Client: My target is a YrhB family protein from Streptomyces, possibly just one domain: MIEESRARELAEEFAKGYSLEMEFAIMPRPPVRRGDIAYFGCQSATFLRTRNWRDMAVGGGPVAVNLVTGECRMLGADEAAEMEL

My starting binder is a nanobody: DVQLVESGGGLVQPGGSLRLSCAASGRTLSKEATGWFRQAPGKAREFVVAIGLFDLTADAVSLEGRFTISRDNAKNTVYLQINSLRPEDTAVYYCASEIRFDGDSDSDGPKVDYWGQGTLVTVSS

In silico complex, binder last:
């Protein structure tokens, strides 16, 4: 099982490379863990600094990290809502 | 079938503080962005602050941190703490749920699917 600190590093790398047009970053908060998956909050780096609603990026869903495989993916808004993250 | 019920409004003196509450039924507030707008006499309704997933908050820069949002998921309730009250804060405060941010810098604020009836805050001199 991948430790939380390593999972956060994987999530940060994934978010940074997710979009050519927008820099995404991982929230400085503990992830939510559901089974073998850790969910890290994610949003544009600009918004995380300003907290101004105008700086929010569409598609900044949580990053899911599989703690067994290390695979990452970005969740969509509907999926995140269904999981009550 | 969604109801948002605000409470906590009233008359306060300048420099005072007030906490508004918004209790929801028919919808779980923790699943969506929920927050507060206000409408002062003679002005358009304006965005104040919202809280979303992972307790991520977004606000209107012009309020300079005097407005703090929080959420109690067990009570399905969202709160607005208003500090250092000024006469220009006099307005009807509306709870809003299913707030969507589209990033349009020229818009009046984010879009909202559900509104409460409002609670009046009056700041006297």
């Amino acid at each position: 099982m991948i430790e939380e600190s390593r999972a956060r590093e994987l999530a940060e790398e994934f978010a940074k490379g997710y979009s050519l047009e927008m820099e995404f970053a991982i929230m400085p908060r503990p992830p939510v863990r559901r089974g073998d998956i850790a969910y890290f909050g994610c949003q544009s780096a600009t918004f995380l600094r300003t907290r101004n609603w105008r700086d929010m990026a569409v598609g900044g869903g949580p990053v899911a990290v599989n703690l067994v495989t290390g695979e990452c993916r970005m969740l969509g808004a509907d999926e995140a809502a269904e999981m009550e993250l | 079938d969604v109801q948002l019920v605000e409470s906590g409004g009233g008359l306060v003196q300048p420099g005072g503080s007030l906490r508004l509450s918004c209790a929801a039924s028919g919808r779980t507030l923790s699943k969506e962005a929920t927050g507060w707008f206000r409408q002062a006499p003679g002005k358009a309704r304006e965005f104040v602050v919202a809280i979303g997933l992972f307790d991520l908050t977004a606000d209107a820069v012009s309020l300079e941190g005097r407005f703090t949002i929080s959420r109690d998921n067990a009570k399905n309730t969202v709160y607005l703490q208003i500090n250092s009250l000024r006469p220009e804060d006099t307005a009807v405060y509306y709870c809003a749920s299913e707030i969507r941010f589209d990033g349009d810098s020229d818009s009046d604020g984010p879009k909202v699917d559900y509104w409460g009836q409002g609670t009046l805050v009056t700041v006297s001199s």

Where does it sit?

Consultant: Its CDR2 and CDR3 loops meet a target surface that includes strand residues Val32, Tyr39 and Phe40, helical Phe47, Trp53 and Arg54, and loop residues Met27, Arg29, Arg51 and Met56. All structures and binding effects here are inferred by computation, not observed. Numbering is sequential, without an antibody scheme. Each trial edits the best binder so far, the template.

Client: Binder Gly52, in CDR2, has no steady target contact. Should I expect Gly52→Leu to change binding?

Consultant: Yes, for the better, by prediction, so it enters the template. Leucine packs against target Phe47 and Met56, probably filling hydrophobic space that glycine leaves empty. Binder Leu56 also gains target Arg29 and Arg51.

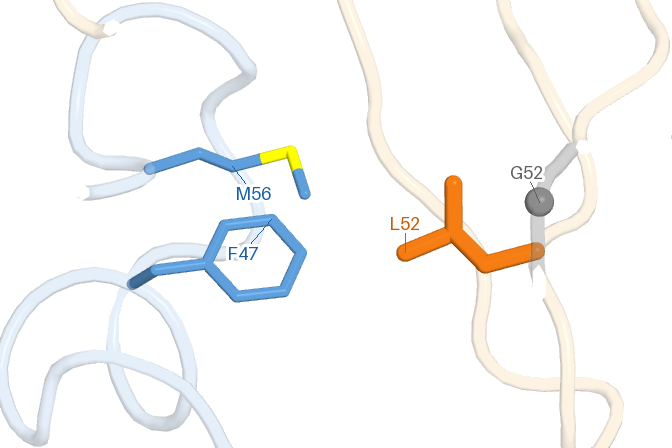
Gly52→Leu beside target Phe47 and Met56, with the old side chain gray, the new orange and target residues blue. Throughout, dashed lines are the polar contacts of just the one model drawn; some don't hold up in repeat predictions, and the text doesn't count them.

Client: Gly103, in CDR3, grazes target Met56 and Val58. What happens with Gly103→Pro?

Consultant: Predicted binding goes down. Proline rests against target Arg54, which doesn't explain the loss; its restricted backbone may suit this template poorly.

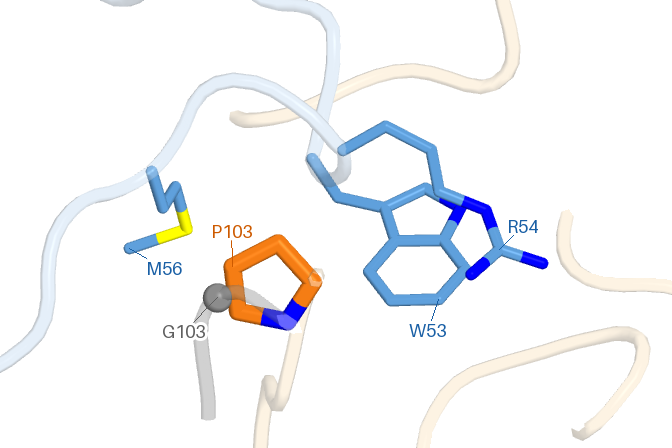
Gly103→Pro with target Trp53, Arg54 and Met56.

Client: In CDR2, Asp55 brushes target Arg29, and Asp59 hydrogen-bonds backbone to backbone with target Arg51 and Trp53. CDR3's Ser107 makes a backbone hydrogen bond with target Arg54. Would Asp55→Asn/Asp59→Pro/Ser107→Lys hurt the grip?

Consultant: Yes, it is expected to weaken binding. Those hydrogen bonds vanish, leaving only light contacts. Proline has no backbone NH to donate, and the other edits make the binder more positive near arginines, but no single edit can be blamed.

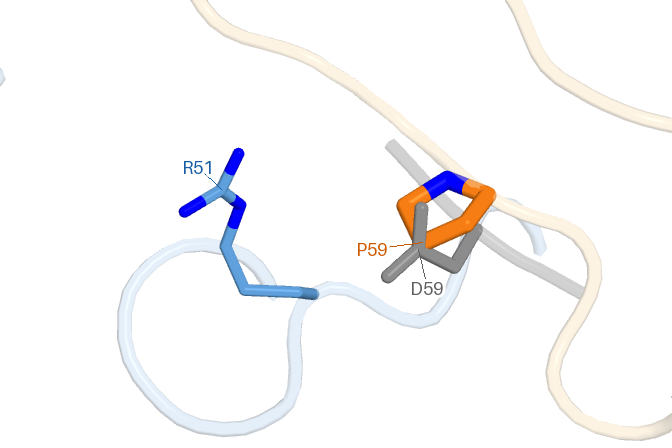
Asp59→Pro beside target Arg51.

Client: CDR2's Phe54 nestles among target Met27, Arg29, Val32, Tyr39, Phe40 and Gly41. Does Phe54→Val make a better or worse binder?

Consultant: A far worse one, as modelled, with no reliable placement on the target. Valine is probably too short to fill the largely hydrophobic pocket that the ring occupies.

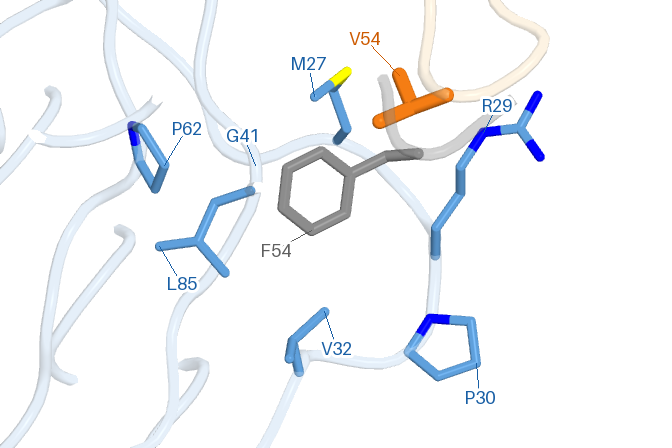
Phe54→Val amid target Met27, Arg29, Val32 and Gly41.

Client: Besides Phe54 in that pocket, CDR2's Ala58 lies against target Phe47 and Trp53, and CDR3's Ser105 skims target Arg54. Should I expect Phe54→Trp/Ala58→Gln/Ser105→Gln to leave binding intact?

Consultant: No, the prediction is much worse, again without a trustworthy pose. Tryptophan could overfill the pocket, or glutamine at 58 could crowd the target's rings; this trial cannot separate the edits.

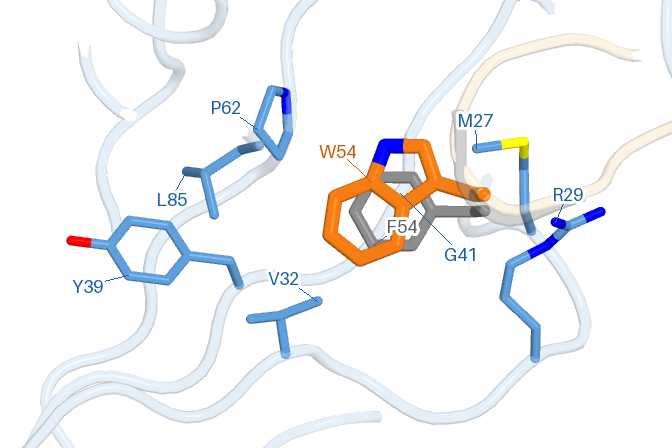
Phe54→Trp amid target Met27, Val32, Tyr39 and Pro62.

Client: CDR1's Lys31 grazes target Glu84, CDR2's Leu53 grazes target Met27, and CDR3's Asp108 has no steady partner. What happens with Lys31→Gly/Leu53→Ser/Asp108→Pro?

Consultant: Binding likely stays put, and so does the template. Gly31 and Ser53 add faint contact with target Leu85, and Pro108 with target Trp53 and Arg54. All three seem peripheral.

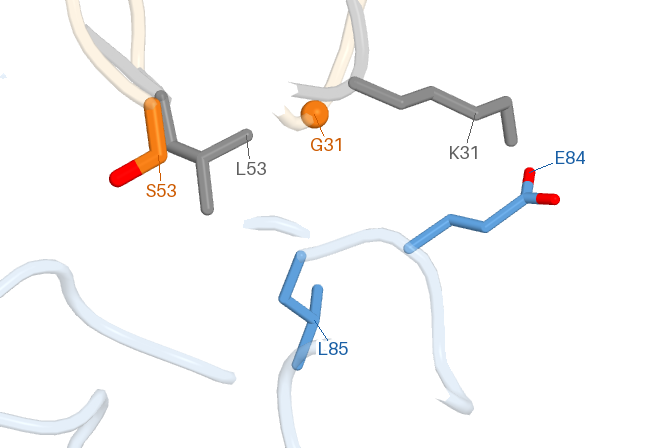
Lys31→Gly/Leu53→Ser near target Glu84 and Leu85.

Client: Thr57, in CDR2, lightly touches target Phe47 and Arg51. Would Thr57→Ile hurt?

Consultant: Yes, modelled binding weakens. Isoleucine touches the same pair just as lightly, while binder Phe54 and Leu56 lose their packing on target Arg29. A larger, nonpolar side chain may nudge the loop aside.

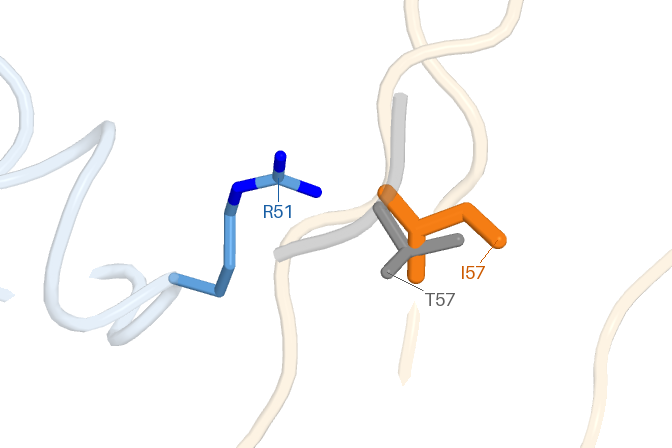
Thr57→Ile beside target Arg51.

Client: Back to Lys31, at the fringe by target Glu84. Is the binder better or worse with Lys31→Ser?

Consultant: Neither; it is predicted to stay comparable. Serine brushes target Ala80 and Ala81 instead, so the lysine's charge apparently contributes little.

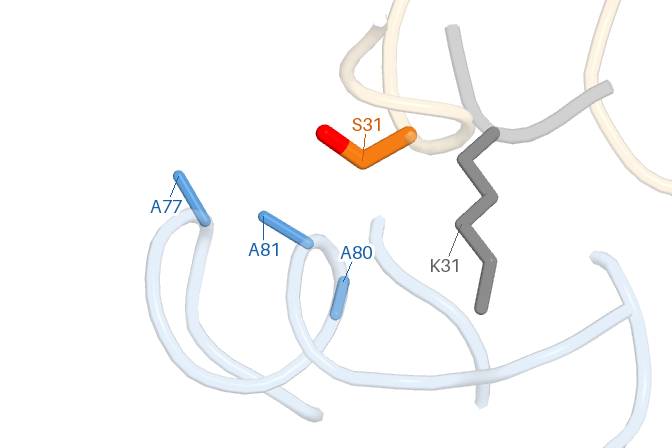
Lys31→Ser near target Ala77, Ala80 and Ala81, with the old binder laid onto the new pose.

Client: CDR2's Leu56 packs against target Met27, Arg29, Phe47 and Arg51. Should I expect Leu56→Ile to change binding?

Consultant: Yes, the computed change is for the better, and Ile56 joins the template. It trades target Phe47 for Pro28 and keeps the other three, though binder Leu52 also loses target Phe47. Branching nearer the backbone may fit this stretch of target loop more snugly.

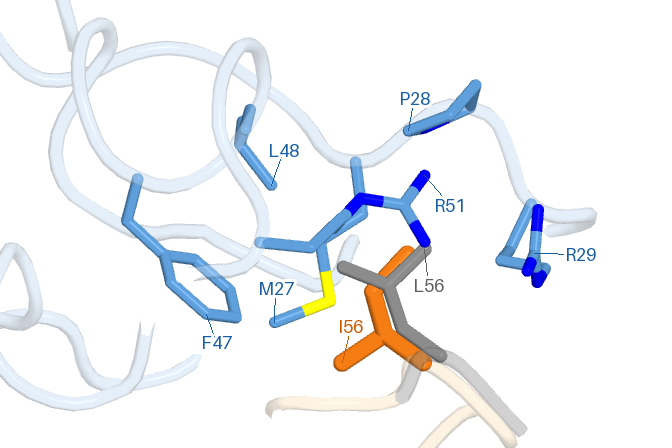
Leu56→Ile among target Met27, Pro28, Arg29, Phe47 and Arg51.

Client: In CDR3, Gly103 still skims target Met56 and Val58, while Asp108 and Asp113 lack steady contacts. What happens with Gly103→Pro/Asp108→Pro/Asp113→Arg?

Consultant: Binding likely stays level, so none is kept. Pro103 packs against target Arg54 and Met56 and forms a backbone hydrogen bond with Arg54. Pro108 makes only glancing contact, Arg113 nothing steady, and binder Thr57 gains a hydrogen bond to target Arg51. The added contacts bring no evident benefit.

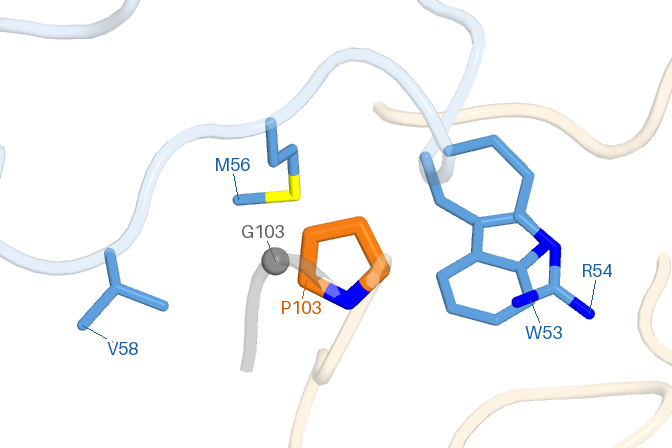
Gly103→Pro with target Trp53, Arg54, Met56 and Val58.

Client: Would Gly103→Pro alone, from that same light contact, hurt this template's grip?

Consultant: No, predicted binding holds steady. Proline again packs and hydrogen-bonds with target Arg54, and binder Thr57 bonds to target Arg51. The same edit scored worse before Ile56 arrived, so its effect seems to depend on context.

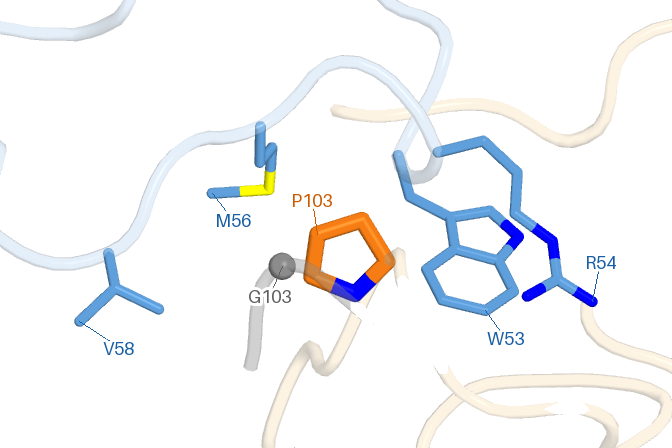
Gly103→Pro alone, near target Trp53, Arg54, Met56 and Val58.

Client: Asp104, in CDR3, has no lasting target contact. Does Asp104→Gly give a better or worse binder?

Consultant: Neither, by prediction. Glycine makes no steady contact either, suggesting this position lies outside the interface.

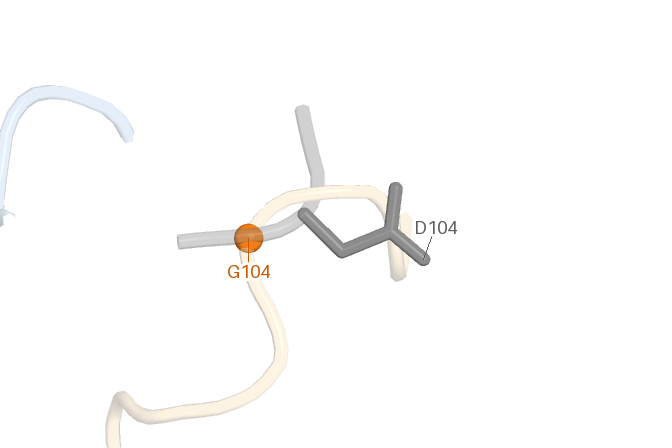
Asp104→Gly, with no target residue close enough to draw.

Client: Leu53 only brushes target Met27. Should I expect Leu53→His to alter binding?

Consultant: No, expect it to stay intact. Histidine lightly touches target Met27 and Leu85, probably too loosely to matter.

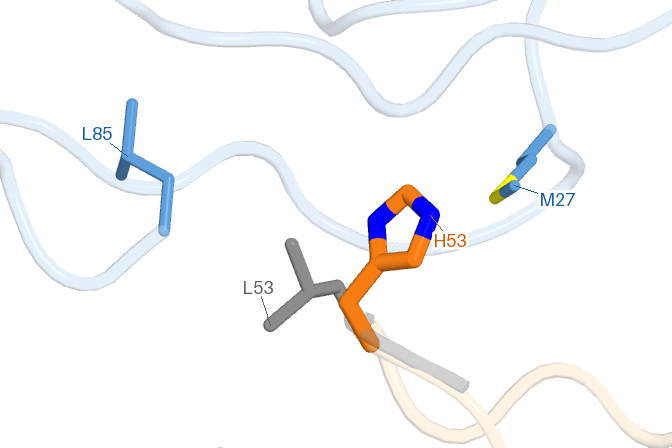
Leu53→His near target Met27 and Leu85.

Client: CDR3's Gly109 grazes target Trp53. What happens with Gly109→Pro?

Consultant: Binding likely stays where it is, as does the template. The faint contact disappears, and the loop seems to tolerate the stiffer residue.

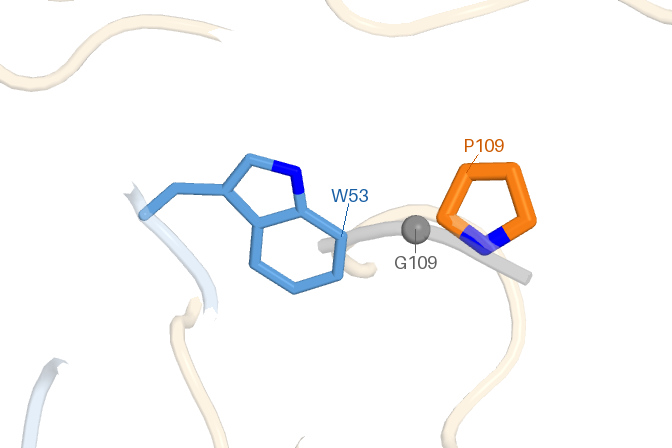
Gly109→Pro near target Trp53.

Client: Leu53 still brushes target Met27, Gly103 skims target Met56 and Val58, and Asp108 has no steady partner. Would Leu53→His/Gly103→Pro/Asp108→Pro hurt?

Consultant: No, it is predicted to improve binding, and all three enter the template. His53 now packs against target Met27. Pro103 packs against target Arg54 and Met56 with its backbone bond to Arg54, and Pro108 skims target Trp53 and Arg54. Binder Thr57 bonds to target Arg51, although binder Ala58 and Asp59 lose their hold on target Trp53, and Phe54 on target Arg29. A stiffer CDR3 may complement the histidine's packing, but the credit belongs to the combination: neither His53 nor Pro103 helps alone.

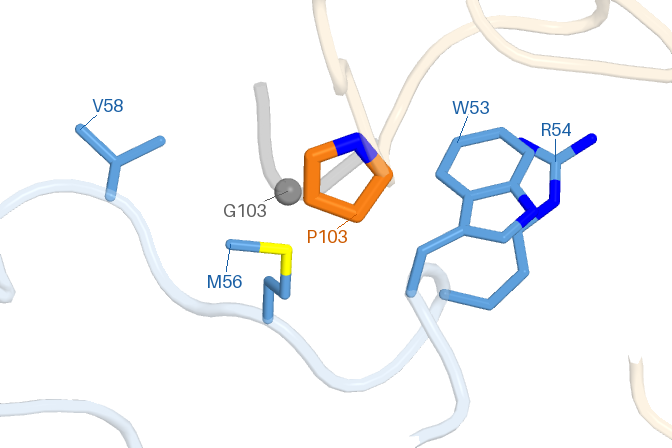
Gly103→Pro, one of the three edits, with target Trp53, Arg54, Met56 and Val58.

Client: Thr57 now hydrogen-bonds to target Arg51. Does Thr57→Ile make this binder better or worse?

Consultant: Worse, as computed. Isoleucine packs against that arginine but has no hydroxyl for the bond. Binder Ile56 loses its contact with the arginine, and binder Asp59's new salt bridge to it doesn't compensate. Since this edit also does worse on a template without the hydrogen bond, bulk probably matters too.

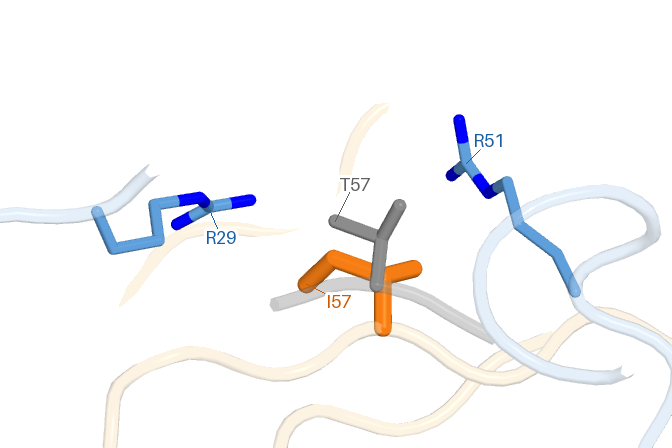
Thr57→Ile near target Arg29 and Arg51.

Client: Ser107 has its backbone hydrogen bond with target Arg54. Should I expect Ser107→Asp to change binding?

Consultant: No, the prediction leaves it intact, and the template keeps serine. Aspartate retains the bond, which plausibly needs no particular side chain, and its charge adds no evident advantage.

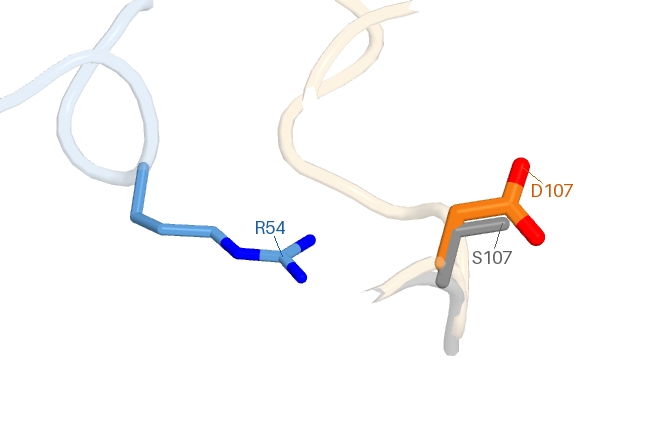
Ser107→Asp beside target Arg54.

Client: Which design is best overall?

Consultant: The one carrying Gly52→Leu/Leu53→His/Leu56→Ile/Gly103→Pro/Asp108→Pro. It has a confidently modelled interface and is predicted to bind far better than the start: DVQLVESGGGLVQPGGSLRLSCAASGRTLSKEATGWFRQAPGKAREFVVAILHFDITADAVSLEGRFTISRDNAKNTVYLQINSLRPEDTAVYYCASEIRFDPDSDSPGPKVDYWGQGTLVTVSS

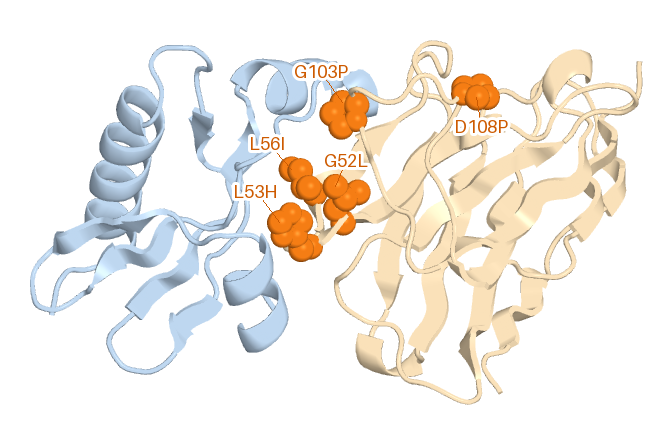
The final complex, with the target pale blue, the binder pale orange and the side chains that differ from the start as orange spheres.

Client: What does this target want from a binder?

Consultant: The predictions favor a hydrophobic core built on CDR2. That means phenylalanine at binder position 54, in the pocket lined by target Met27, Val32, Tyr39 and Phe40; leucine at 52 against target Met56; and isoleucine at 56 along target Met27 to Arg29. Small, polar Thr57 and the backbone of Asp59 hold target Arg51.

Binder Phe47, Phe101 and Pro110 surround target Trp53, though no trial varies them, while binder positions 103, 105 and 107 meet target Arg54 through backbone hydrogen bonds. His53, Pro103 and Pro108 are favored as a set, and binder positions 31, 104 and 109 tolerate the changes tried.

The predictions argue against valine at 54 and isoleucine at 57. Less certainly, because they appear only in combinations, avoid extra bulk at 54 or 58, proline at 59 and added positive charge beside the target's arginines.